# Editing a minibinder against a bacterial Fido domain-containing protein

The starting design is a three-helix minibinder that rests against a mostly helical surface of its target, a bacterial Fido domain-containing protein.

Target: MNIYKTKAKMIGSMVETTSPSKVPTEIKKLLTDYREMSNITFEDIIDFHYRFEKIHPFQDSNGRVGRLIMFKECLKNNIPPFVIEDSAKEYYRRGLNEYASEKGYLTETCRLSQDNYKKMLEYFEYI

Starting binder: MSSFTDRAVDRALAGIMDPIESAKLSPRQRRLAVRIVRSELRAILPNVNNEEEVELAMELLADR

Predicted structure:
């Protein structure tokens, strides 16, 4: 009976997601809307990430895929990228769970992670 | 890790190399970005269990 512990750590999984039959349509709309945008910002990338996780299109690994897309989209738009390290995972999951009512938890977690990534880049420049 | 997984990782990585190469990164920073992406792809792709999910994941990652 340990399902709840795993699901509690995946805050997005506590929120009802798109039914399997509707996933193709909702993903297509998400991608179409995003691709029509210009001047993509850090906040736009995070909003896309939330919407992707809300749809939850894959049987497994949705969090990892969504975060990888964030990393790629930051690079594409000349925005410093980031990874969500284990120490930030709890805040990140809370951020996803509360994003519809309070965007600050997710965006601040991502910004702090971005700061850590910048420090890592500076370290590699000195080597 | 299976040879199918390795090929899928290579295809997905190839699809996102343009953003990596166009970013304002030093050669060392670029190698780090590639390493991170490859590591995440290796963790993702064994868990995407059917052809439709694999194709969707690759399309999303390869967004051009």

The binder's first helix lies near target Lys72, Leu75 and Lys76. Its second runs across target Phe124, Phe71, Leu68 and Arg64, and its third sets Leu60 among target Leu31, Phe52, Phe58 and Ile69.

All structures and outcomes here are computed, and none has been checked by experiment. Each step edits the parent, meaning the best binder so far, and is compared with it.

## Step 1: Ile36 to Tyr, Glu52 to Ala

Q: What do these edits do to affinity for the target?

A: They raise predicted affinity greatly, and both are kept. Tyr36, in the second helix, retains isoleucine's contacts with target Phe71 and Val83, and its ring may cover that nonpolar patch better. Position 52 has no steady contact before or after, but the credit cannot be divided.

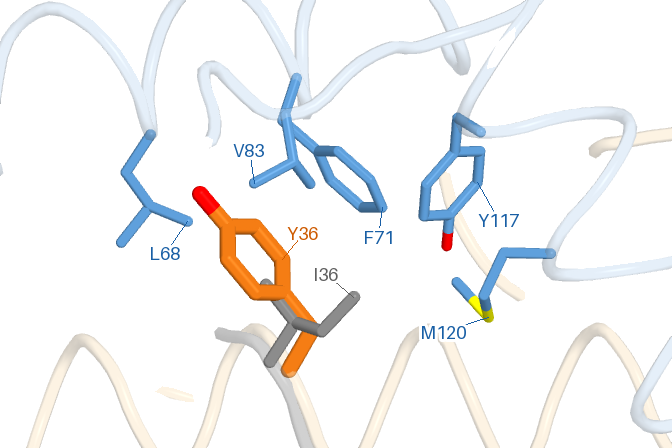
Ile36 (gray) to Tyr (orange), with target residues including Phe71 and Val83 in blue. Here and below, any dashes link polar atoms that lie close in one sampled model; only those that persist from model to model count as bonds in the text.

## Step 2: Glu53 to Lys, Leu60 to Glu

Q: Excuse the basic question, but how does affinity respond?

A: Predicted affinity falls sharply, so the parent stays. No reliable binding arrangement emerges. Glu60 would bury a charge in leucine's hydrophobic pocket, while Lys53 may forfeit a hydrogen bond to the backbone of target Gln59.

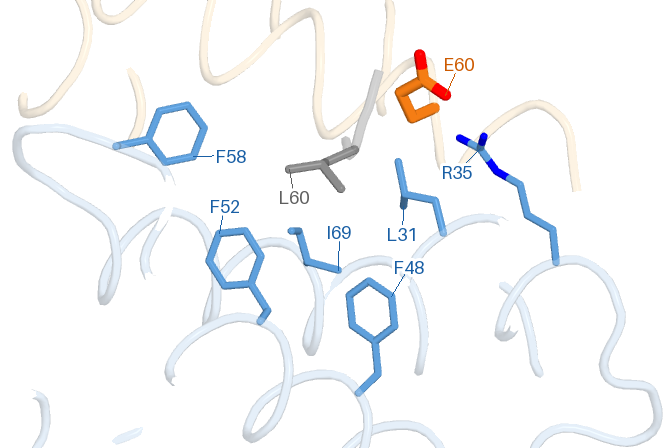
Leu60 to Glu, overlaid on the parent's pose near target Leu31, Phe52, Phe58 and Ile69.

## Step 3: Ala43 to Leu, Ala62 to Ser

Q: Does this variant retain less affinity than the parent?

A: No, it is predicted to hold more and becomes the parent. Leu43 plausibly offers more surface than alanine to the hydrocarbon stem of target Arg64. Position 62 loses its backbone hydrogen bond to target Lys72, while binder Val48 now reaches target Phe58.

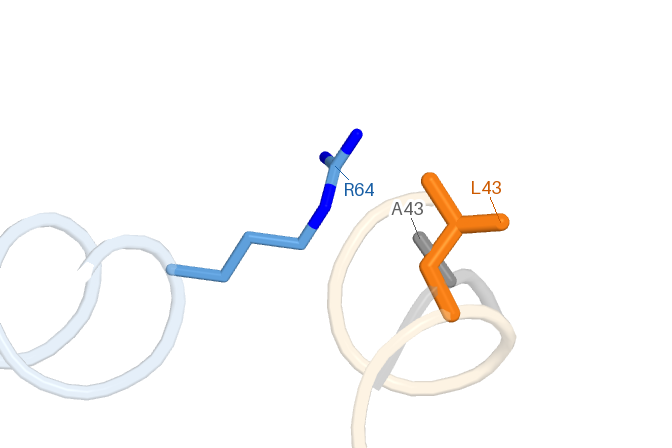
Ala43 to Leu beside target Arg64.

## Step 4: Tyr36 to Met, Leu56 to Met

Q: True or false: this pair strengthens binding.

A: False; modelled binding is much weaker, and both edits are dropped. Met36 still meets target Phe71 and Val83, though without a ring. Met56, in the third helix, keeps target Ile27 and Phe58 but loses Tyr4 and Pro57, suggesting that branched leucine fits better.

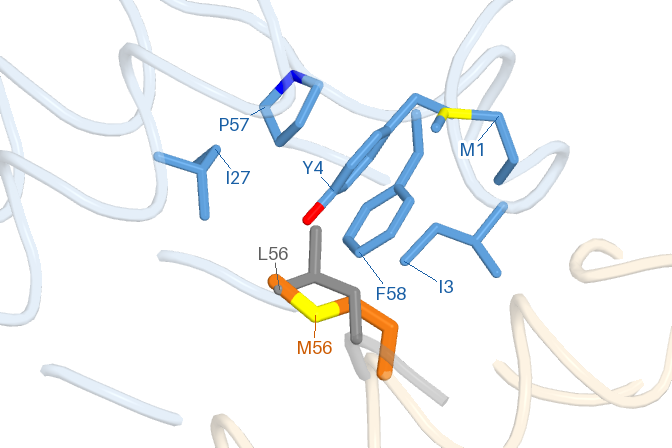
Leu56 to Met near target Tyr4, Ile27, Pro57 and Phe58.

## Step 5: Glu40 to Lys, Leu60 to Met

Q: What do these substitutions do to affinity?

A: They lower computed affinity steeply, and neither is kept. The binder's placement becomes uncertain. Glu40 forms a salt bridge with target Arg64 in the parent, so lysine probably brings repulsion, and methionine may also fit the Leu60 pocket less well.

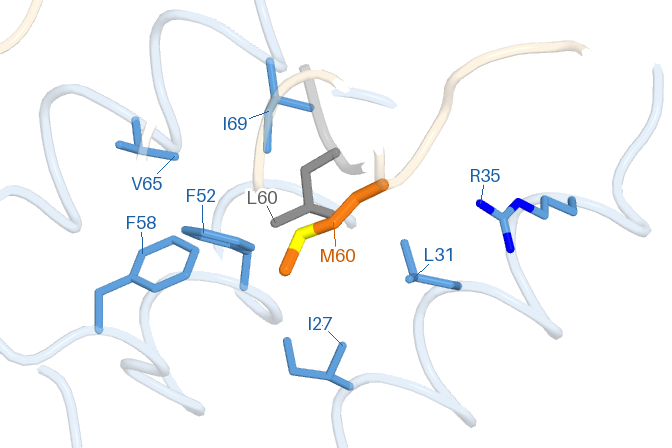
Leu60 to Met with target Leu31, Phe52, Phe58 and Ile69.

## Step 6: Ala8 to Thr, Pro46 to Gly

Q: A simple question, perhaps, but what happens to affinity?

A: Predicted affinity rises, and both edits carry forward. Neither position touches the target steadily before or after, so direct contacts do not explain the gain. Removing proline might ease strain at the end of the second helix.

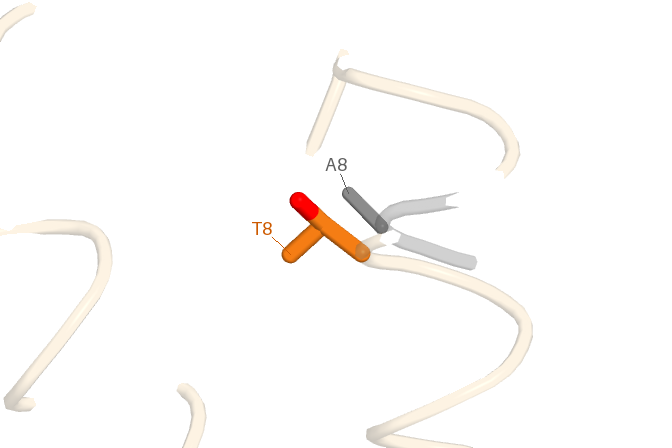
Ala8 to Thr, with no target residue near enough to draw.

## Step 7: Ser26 to Asn, Tyr36 to Gln

Q: Does this variant hold less affinity than the parent?

A: Yes, it is predicted to hold less and is set aside. Asn26 loses serine's hydrogen bond from the binder loop to target Glu125. Gln36 leaves target Phe71 and Val83 to hydrogen-bond with Tyr117, possibly a poor exchange for nonpolar packing.

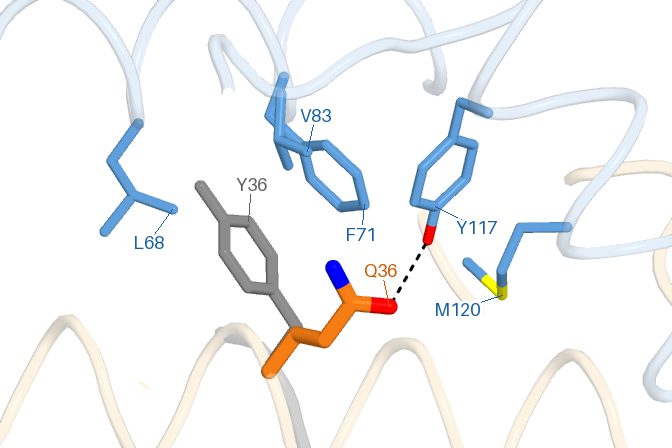
Tyr36 to Gln near target Phe71, Val83 and Tyr117.

## Step 8: Ile16 to Phe, Leu56 to His

Q: True or false: these edits tighten binding.

A: False; predicted binding weakens, and the parent stands. Phe16 keeps target Lys72 and adds Leu68. His56 hydrogen-bonds to target Tyr4 but gives up Ile27 and Pro57, so its polar ring may be ill suited to this hydrophobic spot.

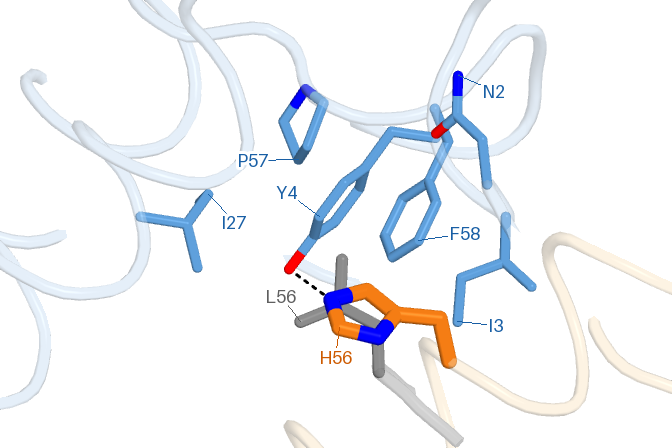
Leu56 to His among target Ile3, Tyr4, Ile27 and Phe58.

## Step 9: Pro19 to Ile, Ala33 to Ile, Val48 to Leu

Q: What does this trio do to affinity?

A: It raises modelled affinity, giving a new parent. Ile19 touches target Lys72 as well as Leu75 and Lys76, Ile33 stays against target Phe71, and Leu48 reaches from its loop to target Phe58, which the parent's valine misses. Fuller nonpolar packing probably helps, though no edit is tested alone.

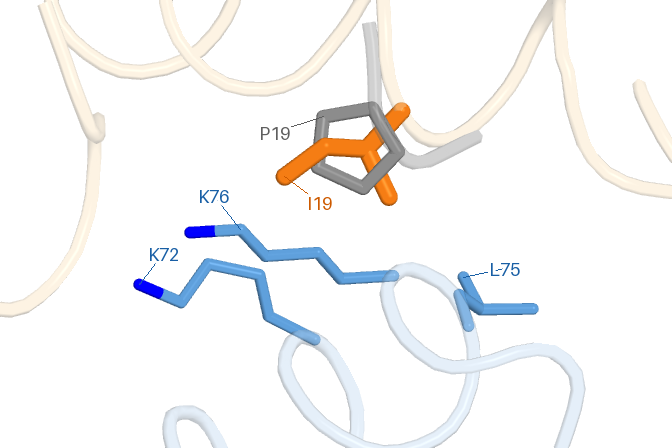
Pro19 to Ile beside target Lys72, Leu75 and Lys76.

## Step 10: Ile19 to Met, Gln29 to Arg

Q: Forgive the plain question, but what becomes of affinity?

A: Predicted affinity holds about steady, so the parent remains. Arg29 adds a salt bridge to target Glu125, while Met19 loses target Leu75. The effects may cancel, or both may be small.

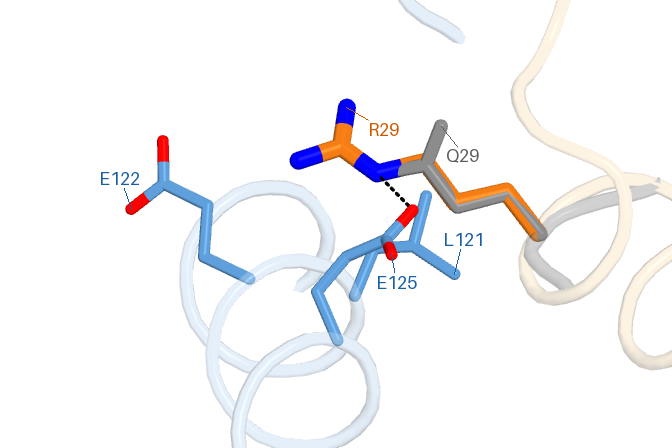
Gln29 to Arg near target Leu121, Glu122 and Glu125.

## Step 11: Leu56 to Arg, Glu59 to Lys, Leu61 to Tyr

Q: Is this variant left with less affinity than the parent?

A: Yes, far less by prediction, and it is discarded. Arg56 abandons target Ile27, Pro57 and Phe58, unlikely partners for a charge. Lys59 loses glutamate's salt bridge to target Arg35. Tyr61 keeps target Leu68 and Ile69, though its bulk may crowd them.

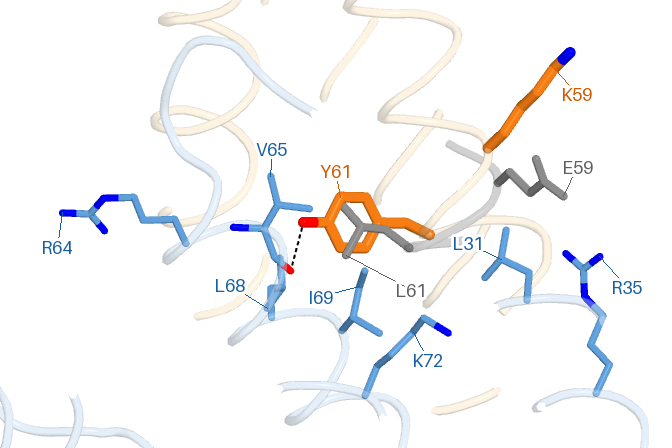
Leu61 to Tyr and Glu59 to Lys, with target Leu31, Arg35, Leu68 and Ile69.

## Step 12: Ala12 to Leu, Glu53 to Gly

Q: True or false: this combination improves binding.

A: False; computed binding gets weaker, and neither edit stays. Position 12 remains without steady contact. Gly53 only grazes target Phe58 and loses the hydrogen bond to target Gln59's backbone. Glycine may also loosen the third helix.

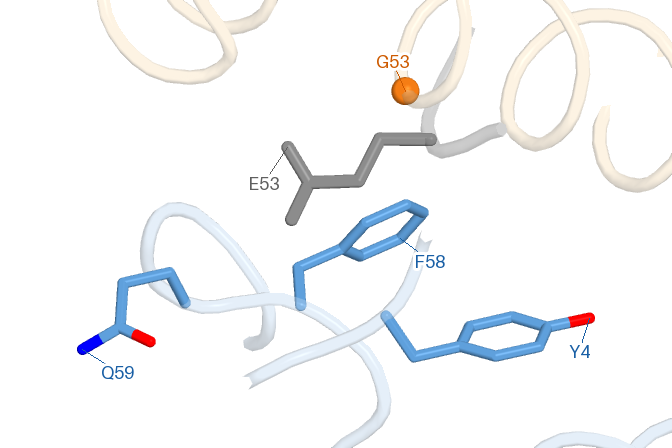
Glu53 to Gly near target Tyr4, Phe58 and Gln59.

## Step 13: Ile33 to Leu, Ala52 to Asp, Leu60 to Asp

Q: What effect do these edits have on affinity?

A: They cut predicted affinity severely, and all are dropped. The parent's Ile33 and Ala52 touch target Phe71 and Tyr4 respectively, but the variant finds no dependable placement. As in step 2, a charge in the Leu60 pocket is the likeliest cause.

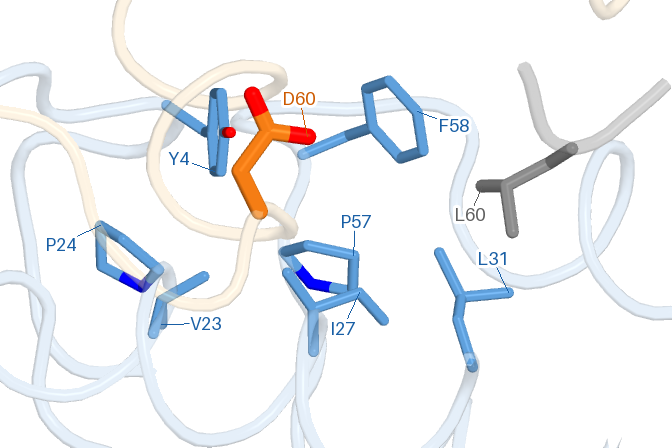
Leu60 to Asp, overlaid on the parent's pose with target Ile27, Leu31 and Phe58.

## Step 14: Ile19 to Ser, Glu53 to Ser

Q: Pardon an elementary question, but how does affinity fare?

A: Modelled affinity is about the same, and the parent is retained. Ser19 loses target Leu75, which binder Ala23 picks up. Ser53 keeps target Phe58 without bonding to Gln59, suggesting that this hydrogen bond is dispensable.

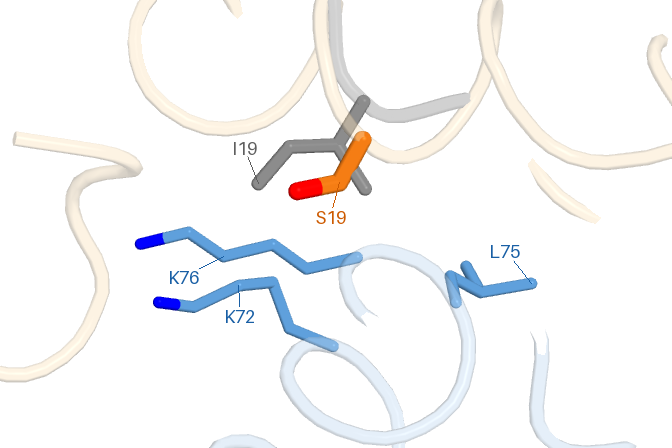
Ile19 to Ser beside target Lys72, Leu75 and Lys76.

## Step 15: Arg28 to Glu, Ala52 to Glu

Q: Does this variant keep less affinity than the parent?

A: No, it is expected to keep about as much, so the parent continues. Glu28 rests against target Phe124, replacing arginine's hydrogen bonds to the backbone there and at Ile127. Glu52 loses target Tyr4. These peripheral contacts seem to matter little.

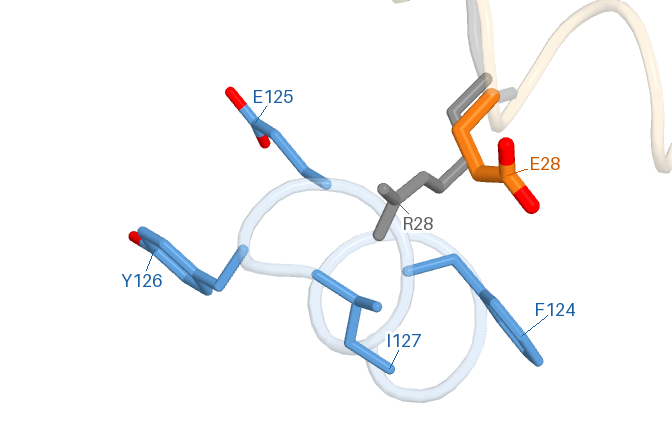
Arg28 to Glu near target Phe124, Glu125 and Ile127.

## Step 16: Glu59 to Gln, Asp63 to Glu

Q: True or false: these changes strengthen binding.

A: False; predicted binding is essentially unchanged, and neither is adopted. Binder Gln59 loses the salt bridge to target Arg35, but Glu63 takes it over, giving up aspartate's bridges to target Lys72 and Lys76. One acid may be covering for another.

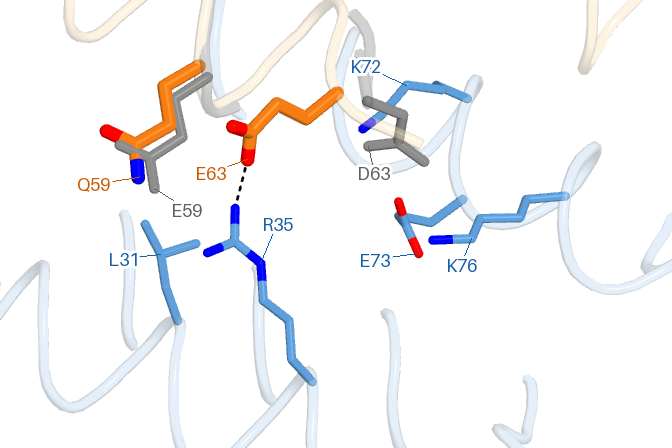
Asp63 to Glu and Glu59 to Gln, with target Arg35, Lys72 and Lys76.

## Step 17: Asn50 to Gln, Ala57 to Gly, Leu60 to Met

Q: What does this set do to affinity?

A: It lowers predicted affinity, so the parent stays. Gln50 loses a faint contact with target Ile3, Gly57 scarcely reaches target Phe58, and Met60 trades target Phe58 for Phe48. Thinner packing around Phe58 is a plausible cause.

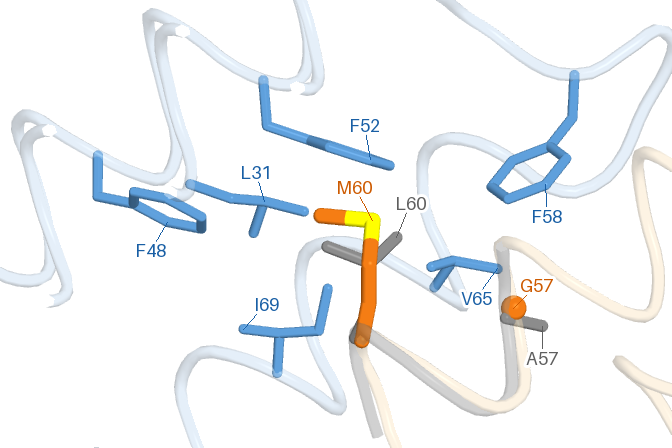
Leu60 to Met and Ala57 to Gly near target Phe48, Phe52 and Phe58.

## The best design and what the target wants

The best design comes from step 9 and also carries the edits of steps 1, 3 and 6. It is predicted to bind far better than the start, and its interface is modelled with confidence.

Final binder: MSSFTDRTVDRALAGIMDIIESAKLSPRQRRLIVRYVRSELRLILGNLNNEAEVELAMELLSDR

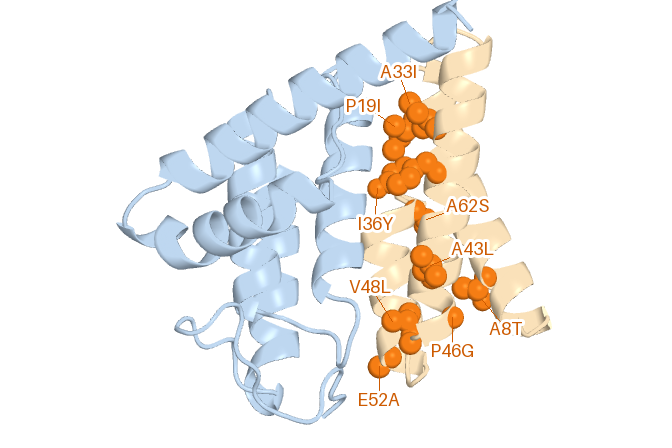
The final complex, with the target pale blue, the binder pale orange and side chains changed from the start as orange spheres.

Because the edits come in groups, lessons about single positions are inferences. The predictions favor a hydrophobic cluster around target Phe58, built from binder Leu56 and Leu60 with support from Leu48 and Ala57. Along the second helix, they favor aromatic Tyr36 and aliphatic Ile33 against target Phe71, with nonpolar Leu43 and Ile44 by target Arg64. They also favor acids facing the target's arginines: binder Glu40 for Arg64, and position 59 or 63 for Arg35.

Binder positions 19, 28, 29 and 52 appear more forgiving. The predictions disfavor variants with charge, polarity or even methionine at binder position 56 or 60, no ring at 36, lysine at 40 or 59, or glycine within the third helix. In these models, a new hydrogen bond does not appear to repay lost packing in the hydrophobic core of the interface.